# Shaping a nanobody against a Hamiltosporidium transport protein particle subunit

Our target was a subunit of the transport protein particle complex from Hamiltosporidium, or possibly one domain of it.

Target sequence: MCGYLQQILESKGDCEKKLEALGKDIGMKFLEIYEIRRLNKIVDILESITYTFLPKIYTSNRYVEKSKDFENVFLIIEDTPFFGKYISAPKRCEGFCADSITGGIISVVLTSFGYKNTVTACLSPSKNILTKVVYVIKINTEDLQREKRYN

Starting nanobody, numbered sequentially rather than by an antibody scheme: EVQLVESGGGLVQPGGSLRLSCAASGVTVSDYNFGWFRQAPGKGREFVATHSILSGEERTNYADSVKGRFTISRDNAGNSVYLQMNSLRAEDTAVYYCLFKRLAGSDPLDIDDYWGQGTQVTVSS

Predicted complex (target, then binder):
């Protein structure tokens, strides 16, 4: 499975996009079941995703960061990859990130609050601990500017 | 050169309180986001609490299992961070680690974390 998927990913990125789409479907189902409070600020929404919403789906250690250099970029960092642990590919499948499923979950929740976004799941080795997953979250600048009007 | 030294752990009865301290050297605590994690025997590290600066706001977050009982704080003058733990339960038994998180720069994958050595907390009657 992994060798076939890696060839597709390298040429078109098709497999990770399918995993992201599956994640969006999962996120939508949990949004129908779990009522999330209406939130107005991107930071409140990201914290709700990280500390309240994602734990309803699976347990992991997570925290939120913001890019120093880009006003519209946030990170969710996850210490123990869940989907990569259970859907891990053979070693020759470098670059495959099954945690794109969680990326899709994050993305659909942000979209449900009116924030256009892209979420990229990246593996980032860490000193002295297991590989982390970094979800790089780019928020549409116009939507972020709309938030600032609530000052 | 960077050192984080946790202290304040020990044996305490259920319902008791402890205050954990994390003294930092080689870094200035006001320049970092920080948090507390714990590890019970046979389990992985578990998130407990974080303190972060996000979009110019100080944000604190807690695991559901500790909300209302634990409080994270910082003392810039003493270059230390704390975890006040109240209403302790047997399931709070673990080694507690402080963590300092460097804010990500232009490369979001360049994340640099400093961990303490840990302090044992045992909640037993």
């Amino acid at each position: 499975m992994c060798g076939y998927l890696q060839q597709i990913l390298e040429s078109k990125g098709d497999c990770e996009k399918k995993l992201e789409a599956l994640g969006k479907d999962i996120g939508m189902k949990f949004l129908e079941i779990y009522e999330i409070r209406r939130l107005n600020k991107i930071v409140d929404i990201l914290e709700s995703i990280t500390y309240t919403f994602l734990p309803k789906i699976y347990t992991s250690n997570r925290y939120v960061e913001k890019s120093k250099d880009f006003e519209n970029v946030f990170l969710i960092i996850e210490d123990t990859p869940f989907f990569g642990k259970y859907i891990s590919a053979p070693k020759r499948c470098e670059g495959f990130c099954a945690d794109s499923i969680t990326g899709g979950i994050i993305s659909v929740v942000l979209t449900s609050f009116g924030y256009k976004n892209t979420v990229t799941a990246c593996l980032s080795p860490s000193k002295n601990i297991l590989t982390k997953v970094v979800y790089v979250i780019k928020i549409n600048t116009e939507d972020l500017q709309r938030e600032k009007r609530y000052n | 050169e960077v050192q984080l030294v946790e202290s304040g752990g020990g044996l305490v009865q259920p319902g008791g309180s402890l205050r954990l301290s994390c003294a930092a050297s080689g870094v200035t605590v006001s320049d970092y986001n920080f948090g507390w994690f714990r590890q019970a025997p046979g389990k992985g590290r578990e998130f407990v609490a974080t303190h972060s600066i996000l979009s110019g706001e100080e944000r604190t977050n807690y695991a559901d299992s500790v909300k209302g009982r634990f409080t994270i704080s910082r003392d810039n003058a003493g270059n230390s961070v704390y975890l006040q733990m109240n209403s302790l339960r047997a399931e709070d038994t673990a080694v507690y680690y402080c963590l300092f998180k460097r804010l990500a720069g232009s490369d979001p994958l360049d994340i640099d974390d400093y961990w303490g050595q840990g302090t044992q907390v045992t909640v037993s009657s």

Every structure here, and every verdict on whether binding rose, fell or held, was computed rather than measured.

## 1. p.Ala104Asp

We began in the binder's CDR3, where Ala104 grazed the target's Lys68 and Leu75. In the prediction, p.Ala104Asp appeared to have no effect on binding. The aspartate only brushed Lys68, forming no salt bridge. Elsewhere, binder Glu57 lost its salt bridge to target Lys41, and binder Pro108 left target Val136. The starting design remained the incumbent, our best so far.

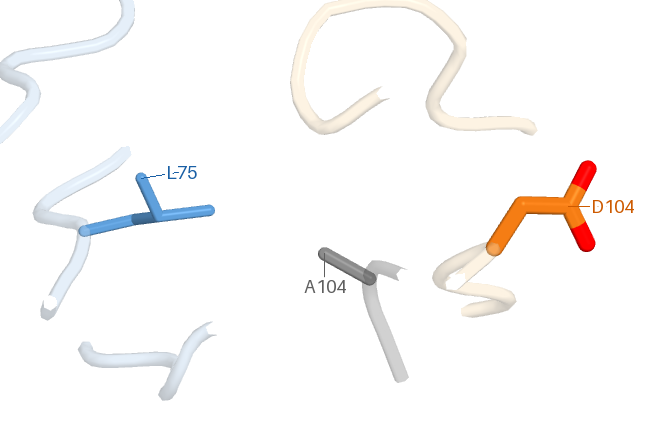
The p.Ala104Asp substitution near target Leu75, with the old side chain gray, the new one orange and target residues blue. The close-ups each come from a single predicted structure, whose polar contacts are dashed; only those that persist from model to model count as bonds in the text.

## 2. p.Ser55Leu

Over in CDR2, Ser55 lay just within reach of the target's Val43, Lys66 and Phe74. The p.Ser55Leu variant was expected to keep the incumbent's affinity. Leucine did settle against those residues, so there was evidently room, but filling it seemed to earn nothing. Serine stayed.

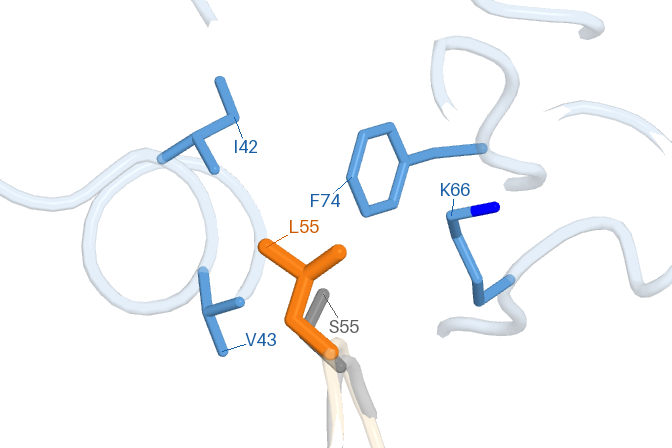
The p.Ser55Leu substitution with target Ile42, Val43, Lys66 and Phe74.

## 3. p.Lys101Pro

Lys101, in CDR3, leaned on the target's Tyr63 and formed a salt bridge with its Glu65. Judged against the incumbent, the p.Lys101Pro variant's modelled hold was neither firmer nor looser. Proline rested against both residues without any charge pairing, suggesting that the salt bridge was dispensable. The incumbent stood.

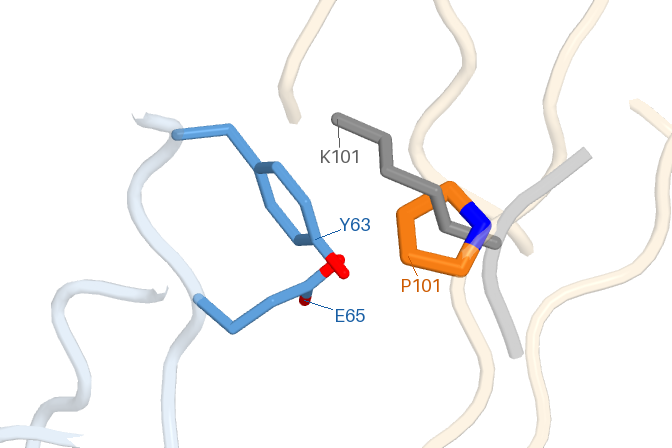
The p.Lys101Pro substitution with target Tyr63 and Glu65.

## 4. p.Ser106Leu

Further along CDR3, Ser106 made a backbone hydrogen bond to Asp69, in a target loop. The computed outcome for p.Ser106Leu was negative for binding. Leucine kept that bond and added contact with target Asp69 and Phe70, but binder Asn33 lost its hydrogen bond to target Glu65. A greasy side chain beside a carboxylate may have been a poor match, and we left it behind.

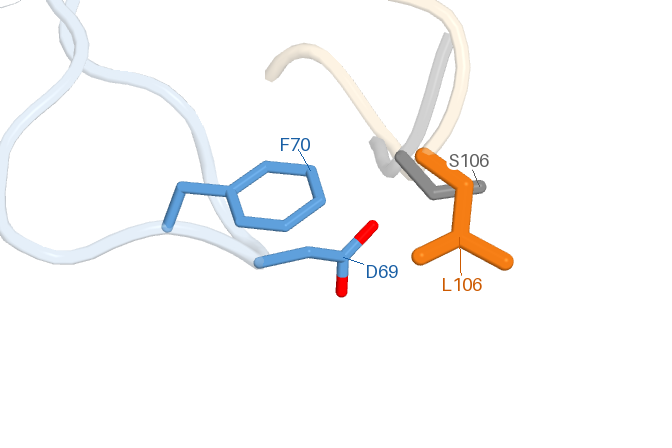
The p.Ser106Leu substitution with target Asp69 and Phe70.

## 5. p.Pro108Gly

Pro108 of CDR3 sat on Leu75 and Val136, hydrophobic residues of the target's strands. The p.Pro108Gly variant was a discard, predicted to bind worse. It could not be placed reliably on the target, so we had no new contacts to read. Glycine removes both a nonpolar ring and a backbone restraint, and either might have mattered.

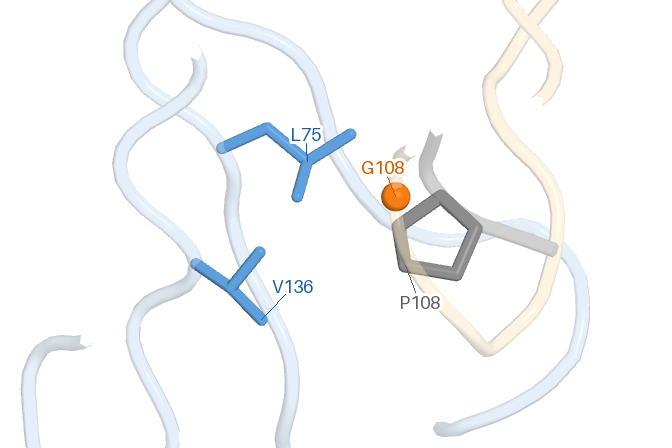
The p.Pro108Gly substitution with target Leu75 and Val136.

## 6. p.Leu109Asp

Next door, Leu109 nestled against the target's Cys122, Ser124 and Val134, with a backbone hydrogen bond to Ser124. In the model, p.Leu109Asp appeared to impair binding. Aspartate only skimmed target Ser124 and Pro125, while binder Pro108 shifted from Leu75 and Val136 to Val134 and took over the bond to Ser124. This largely nonpolar patch probably could not accommodate a charge, so leucine was retained.

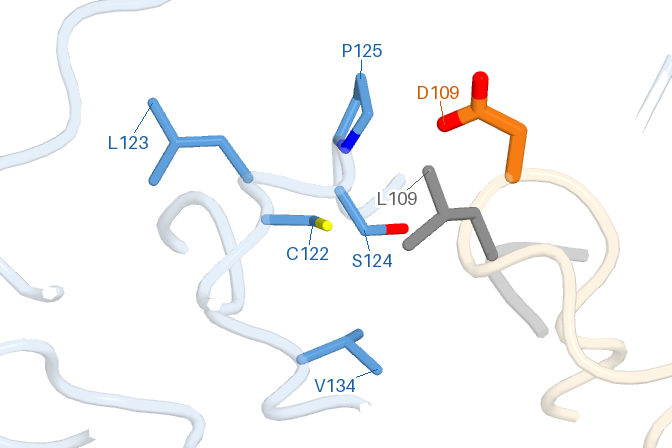
The p.Leu109Asp substitution with target Cys122, Leu123, Ser124, Pro125 and Val134.

## 7. p.Ser55Ile

We came back to Ser55 and its faint contact with target Val43, Lys66 and Phe74. The p.Ser55Ile variant was predicted to lose a great deal of affinity and was set aside. No trustworthy arrangement of the complex emerged. Since leucine had been tolerated, size alone was an unlikely culprit. Isoleucine branches right beside the backbone, which may have strained this loop.

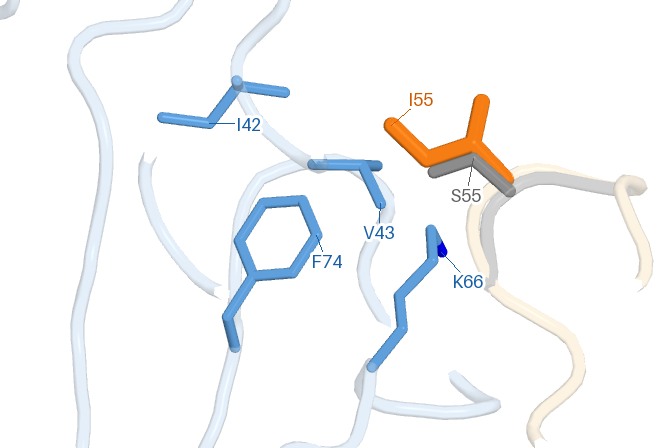
The p.Ser55Ile substitution with target Ile42, Val43, Lys66 and Phe74.

## 8. p.Ser52Thr

Ser52, also in CDR2, made only glancing contact with target Val64. Against the incumbent, the p.Ser52Thr variant's computed hold was firmer, and it became the new incumbent. Threonine touched Val64 just as lightly. Binder Leu54 gained contact with target Lys66, while binder Arg45 lost a backbone hydrogen bond to target Asn61 and binder Glu57 lost its salt bridge to Lys41. These contacts did not clearly explain the gain, though the extra methyl may have steadied the loop.

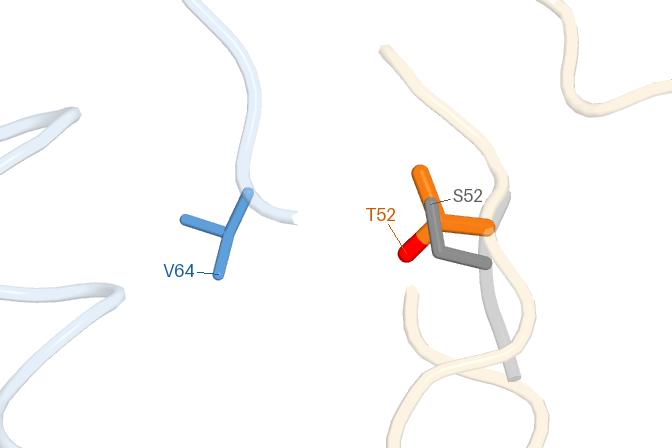
The p.Ser52Thr substitution with target Val64.

## 9. p.Lys101Trp

With Thr52 in place, the binder's Lys101 rested on target Tyr63, now without its salt bridge. For p.Lys101Trp, the computed outcome was positive for binding, and this variant took over as incumbent.

Tryptophan kept the Tyr63 contact and hydrogen-bonded to the backbone of target Val64. Around it, binder Leu99 reached Tyr63, binder Leu103 made a backbone hydrogen bond to Glu65, and binder Arg45 met target Asn61, although binder Leu54 let go of Lys66. A broad ring carrying a hydrogen-bond donor plausibly suited this strand, which offered both an aromatic neighbor and an available backbone.

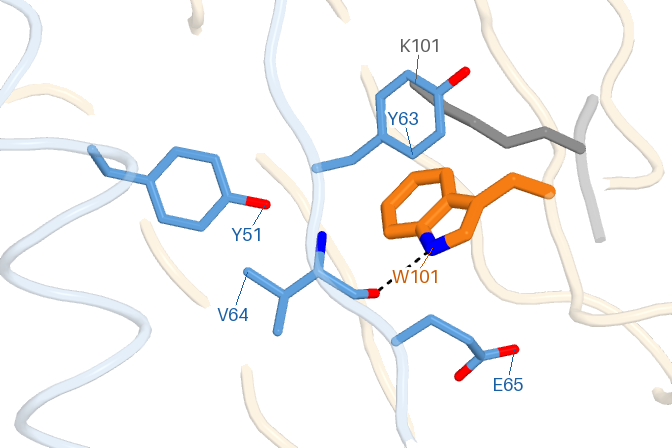
The p.Lys101Trp substitution with target Tyr51, Tyr63, Val64 and Glu65.

## 10. p.Thr50Val

In the new incumbent, Thr50 of CDR2 lay against Tyr51 on a target helix. The p.Thr50Val variant brought no predicted gain and no loss. Valine, nearly the same shape, made the same contact, suggesting that the hydroxyl mattered little here. We stayed with threonine.

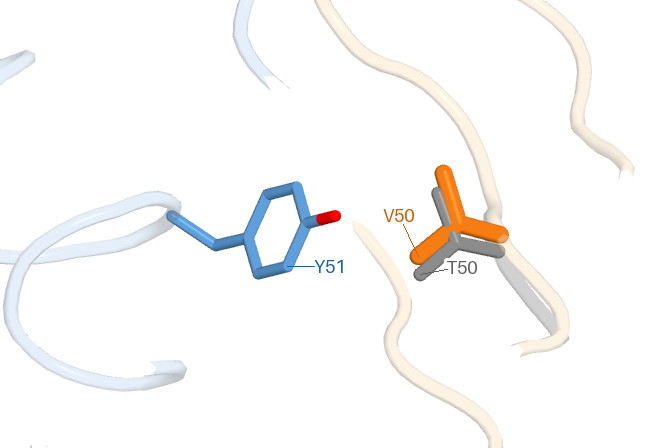
The p.Thr50Val substitution with target Tyr51.

## 11. p.Ala104Glu

By now, the binder's Ala104 had a backbone hydrogen bond to target Lys68. In the calculation, p.Ala104Glu appeared to leave binding unchanged, and alanine stayed. Glutamate preserved the bond but, like aspartate earlier, formed no salt bridge with the lysine. This position seemed to contribute through its main chain.

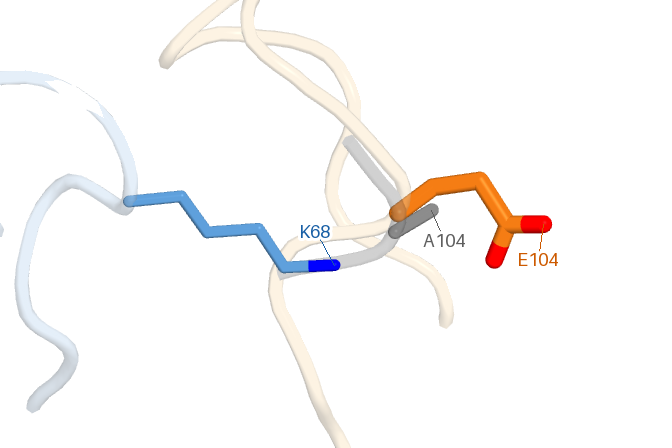
The p.Ala104Glu substitution with target Lys68.

## 12. p.Asp113Thr

Asp113, late in CDR3, had mixed surroundings on the target: a hydrogen bond to Tyr63, a salt bridge with Lys132 and the like charge of Asp79 nearby. The p.Asp113Thr variant was expected to match the incumbent's affinity and was not adopted. Threonine kept the hydrogen bond while shedding both attraction and repulsion, which may have cancelled. Binder Leu54 also lost contact with target Glu47.

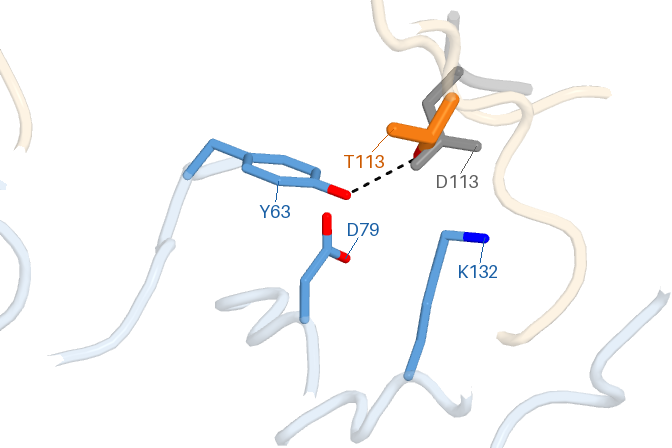
The p.Asp113Thr substitution with target Tyr63, Asp79 and Lys132.

## 13. p.Trp101Ser

The binder's Trp101 lay against target Tyr63 and bonded to the backbone of Val64. Next to the incumbent, the p.Trp101Ser variant's predicted hold was far looser, so tryptophan stayed. Serine still touched Tyr63 and even hydrogen-bonded to it, but the Val64 bond vanished. Binder Leu103 also lost its backbone bond to Glu65 and its contact with Ser67. The large ring had probably helped seat the neighboring stretch of CDR3.

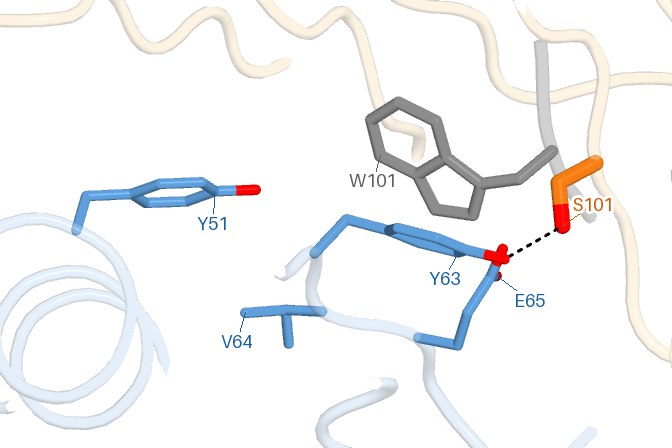
The p.Trp101Ser substitution with target Tyr51, Tyr63, Val64 and Glu65.

## 14. p.Ser106Asn

The incumbent's Ser106 was hydrogen-bonded to target Asp69. The computed outcome for p.Ser106Asn was flat for binding, and serine remained. Asparagine lay against Asp69 without that bond. Taken with the leucine result, this suggested that staying polar mattered more than the particular bond.

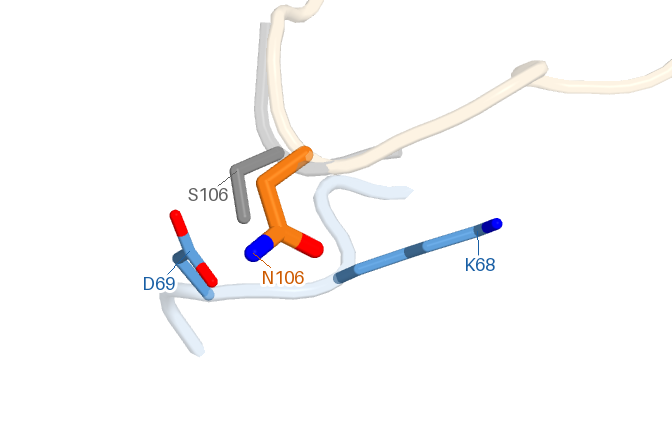
The p.Ser106Asn substitution with target Lys68 and Asp69.

## 15. p.Asp113Leu

We returned to Asp113, bonded to target Tyr63, paired with Lys132 and close to Asp79. The p.Asp113Leu variant was one to drop, with weaker predicted binding. Leucine pressed against Tyr63, as binder Phe37 now did, but supplied neither hydrogen bond nor salt bridge. Because threonine had given up the charge harmlessly, the likelier costs were the lost hydrogen bond and a nonpolar group among charged neighbors.

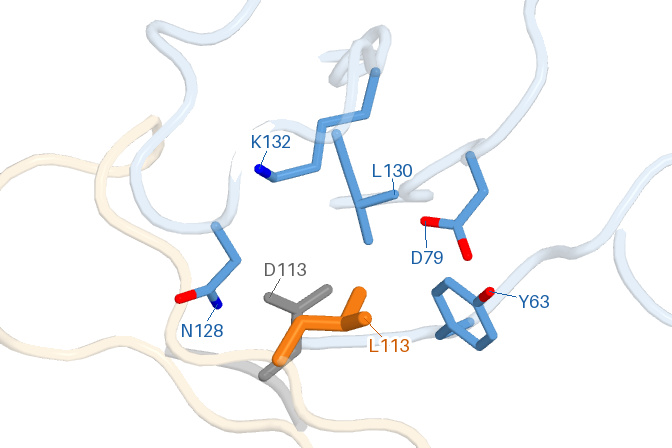
The p.Asp113Leu substitution with target Tyr63, Asp79, Asn128, Leu130 and Lys132.

## 16. p.Trp101Tyr

Here again the binder's Trp101 was touching target Tyr63 and bonding to the Val64 backbone. In the prediction, p.Trp101Tyr appeared to make no difference to binding. Tyrosine reproduced both interactions and also leaned on Val64, while binder Trp115 nestled against target Asp79. Either aromatic donor seemed able to do the job, and the incumbent kept its place.

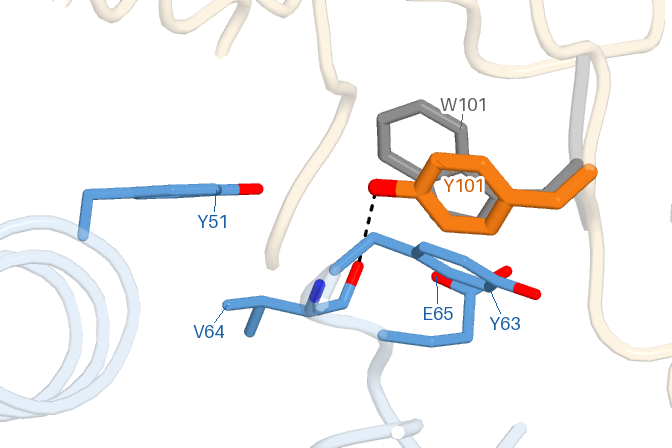
The p.Trp101Tyr substitution with target Tyr51, Tyr63, Val64 and Glu65.

## What this target wants from a binder

The best design overall was p.Ser52Thr/p.Lys101Trp, predicted to bind far better than the start, with a confidently modelled interface.

Its sequence: EVQLVESGGGLVQPGGSLRLSCAASGVTVSDYNFGWFRQAPGKGREFVATHTILSGEERTNYADSVKGRFTISRDNAGNSVYLQMNSLRAEDTAVYYCLFWRLAGSDPLDIDDYWGQGTQVTVSS

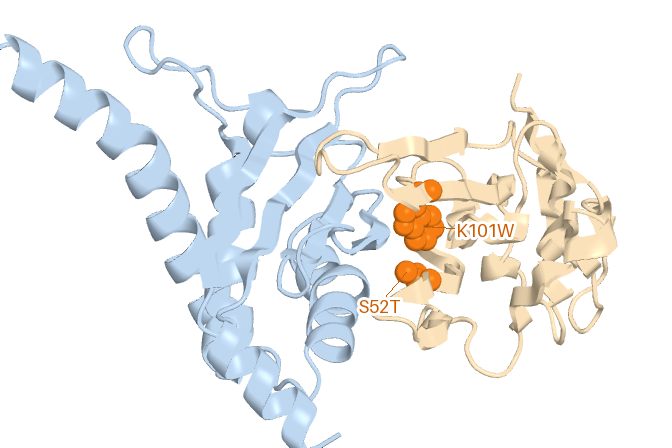
The final complex, with the target pale blue, the binder pale orange and the side chains that differ from the start as orange spheres.

So what did the predictions favor? At binder position 101, they favored a large aromatic, tryptophan or tyrosine, able to lie against target Tyr63 and hydrogen-bond to the Val64 backbone. They favored keeping Pro108 and Leu109 on the target's hydrophobic strand surface, and polar side chains at 106 and 113, facing target Asp69 and Tyr63. Threonine was preferred to serine at 52, for unclear reasons, while 50 and 104 tolerated the substitutions tried.

The modelled interface also drew on binder residues that were never varied. Arg59 paired with target Asp44 and Glu47, Phe47 and Leu54 supplied nonpolar contact with the helix, and Leu103 ran along target Glu65 to Lys68.

The predictions argued against serine at 101, glycine at 108, aspartate at 109, leucine at 106 or 113, and isoleucine at 55. Extra contact alone was no guarantee of better predicted binding, nor was placing an acid near a target lysine.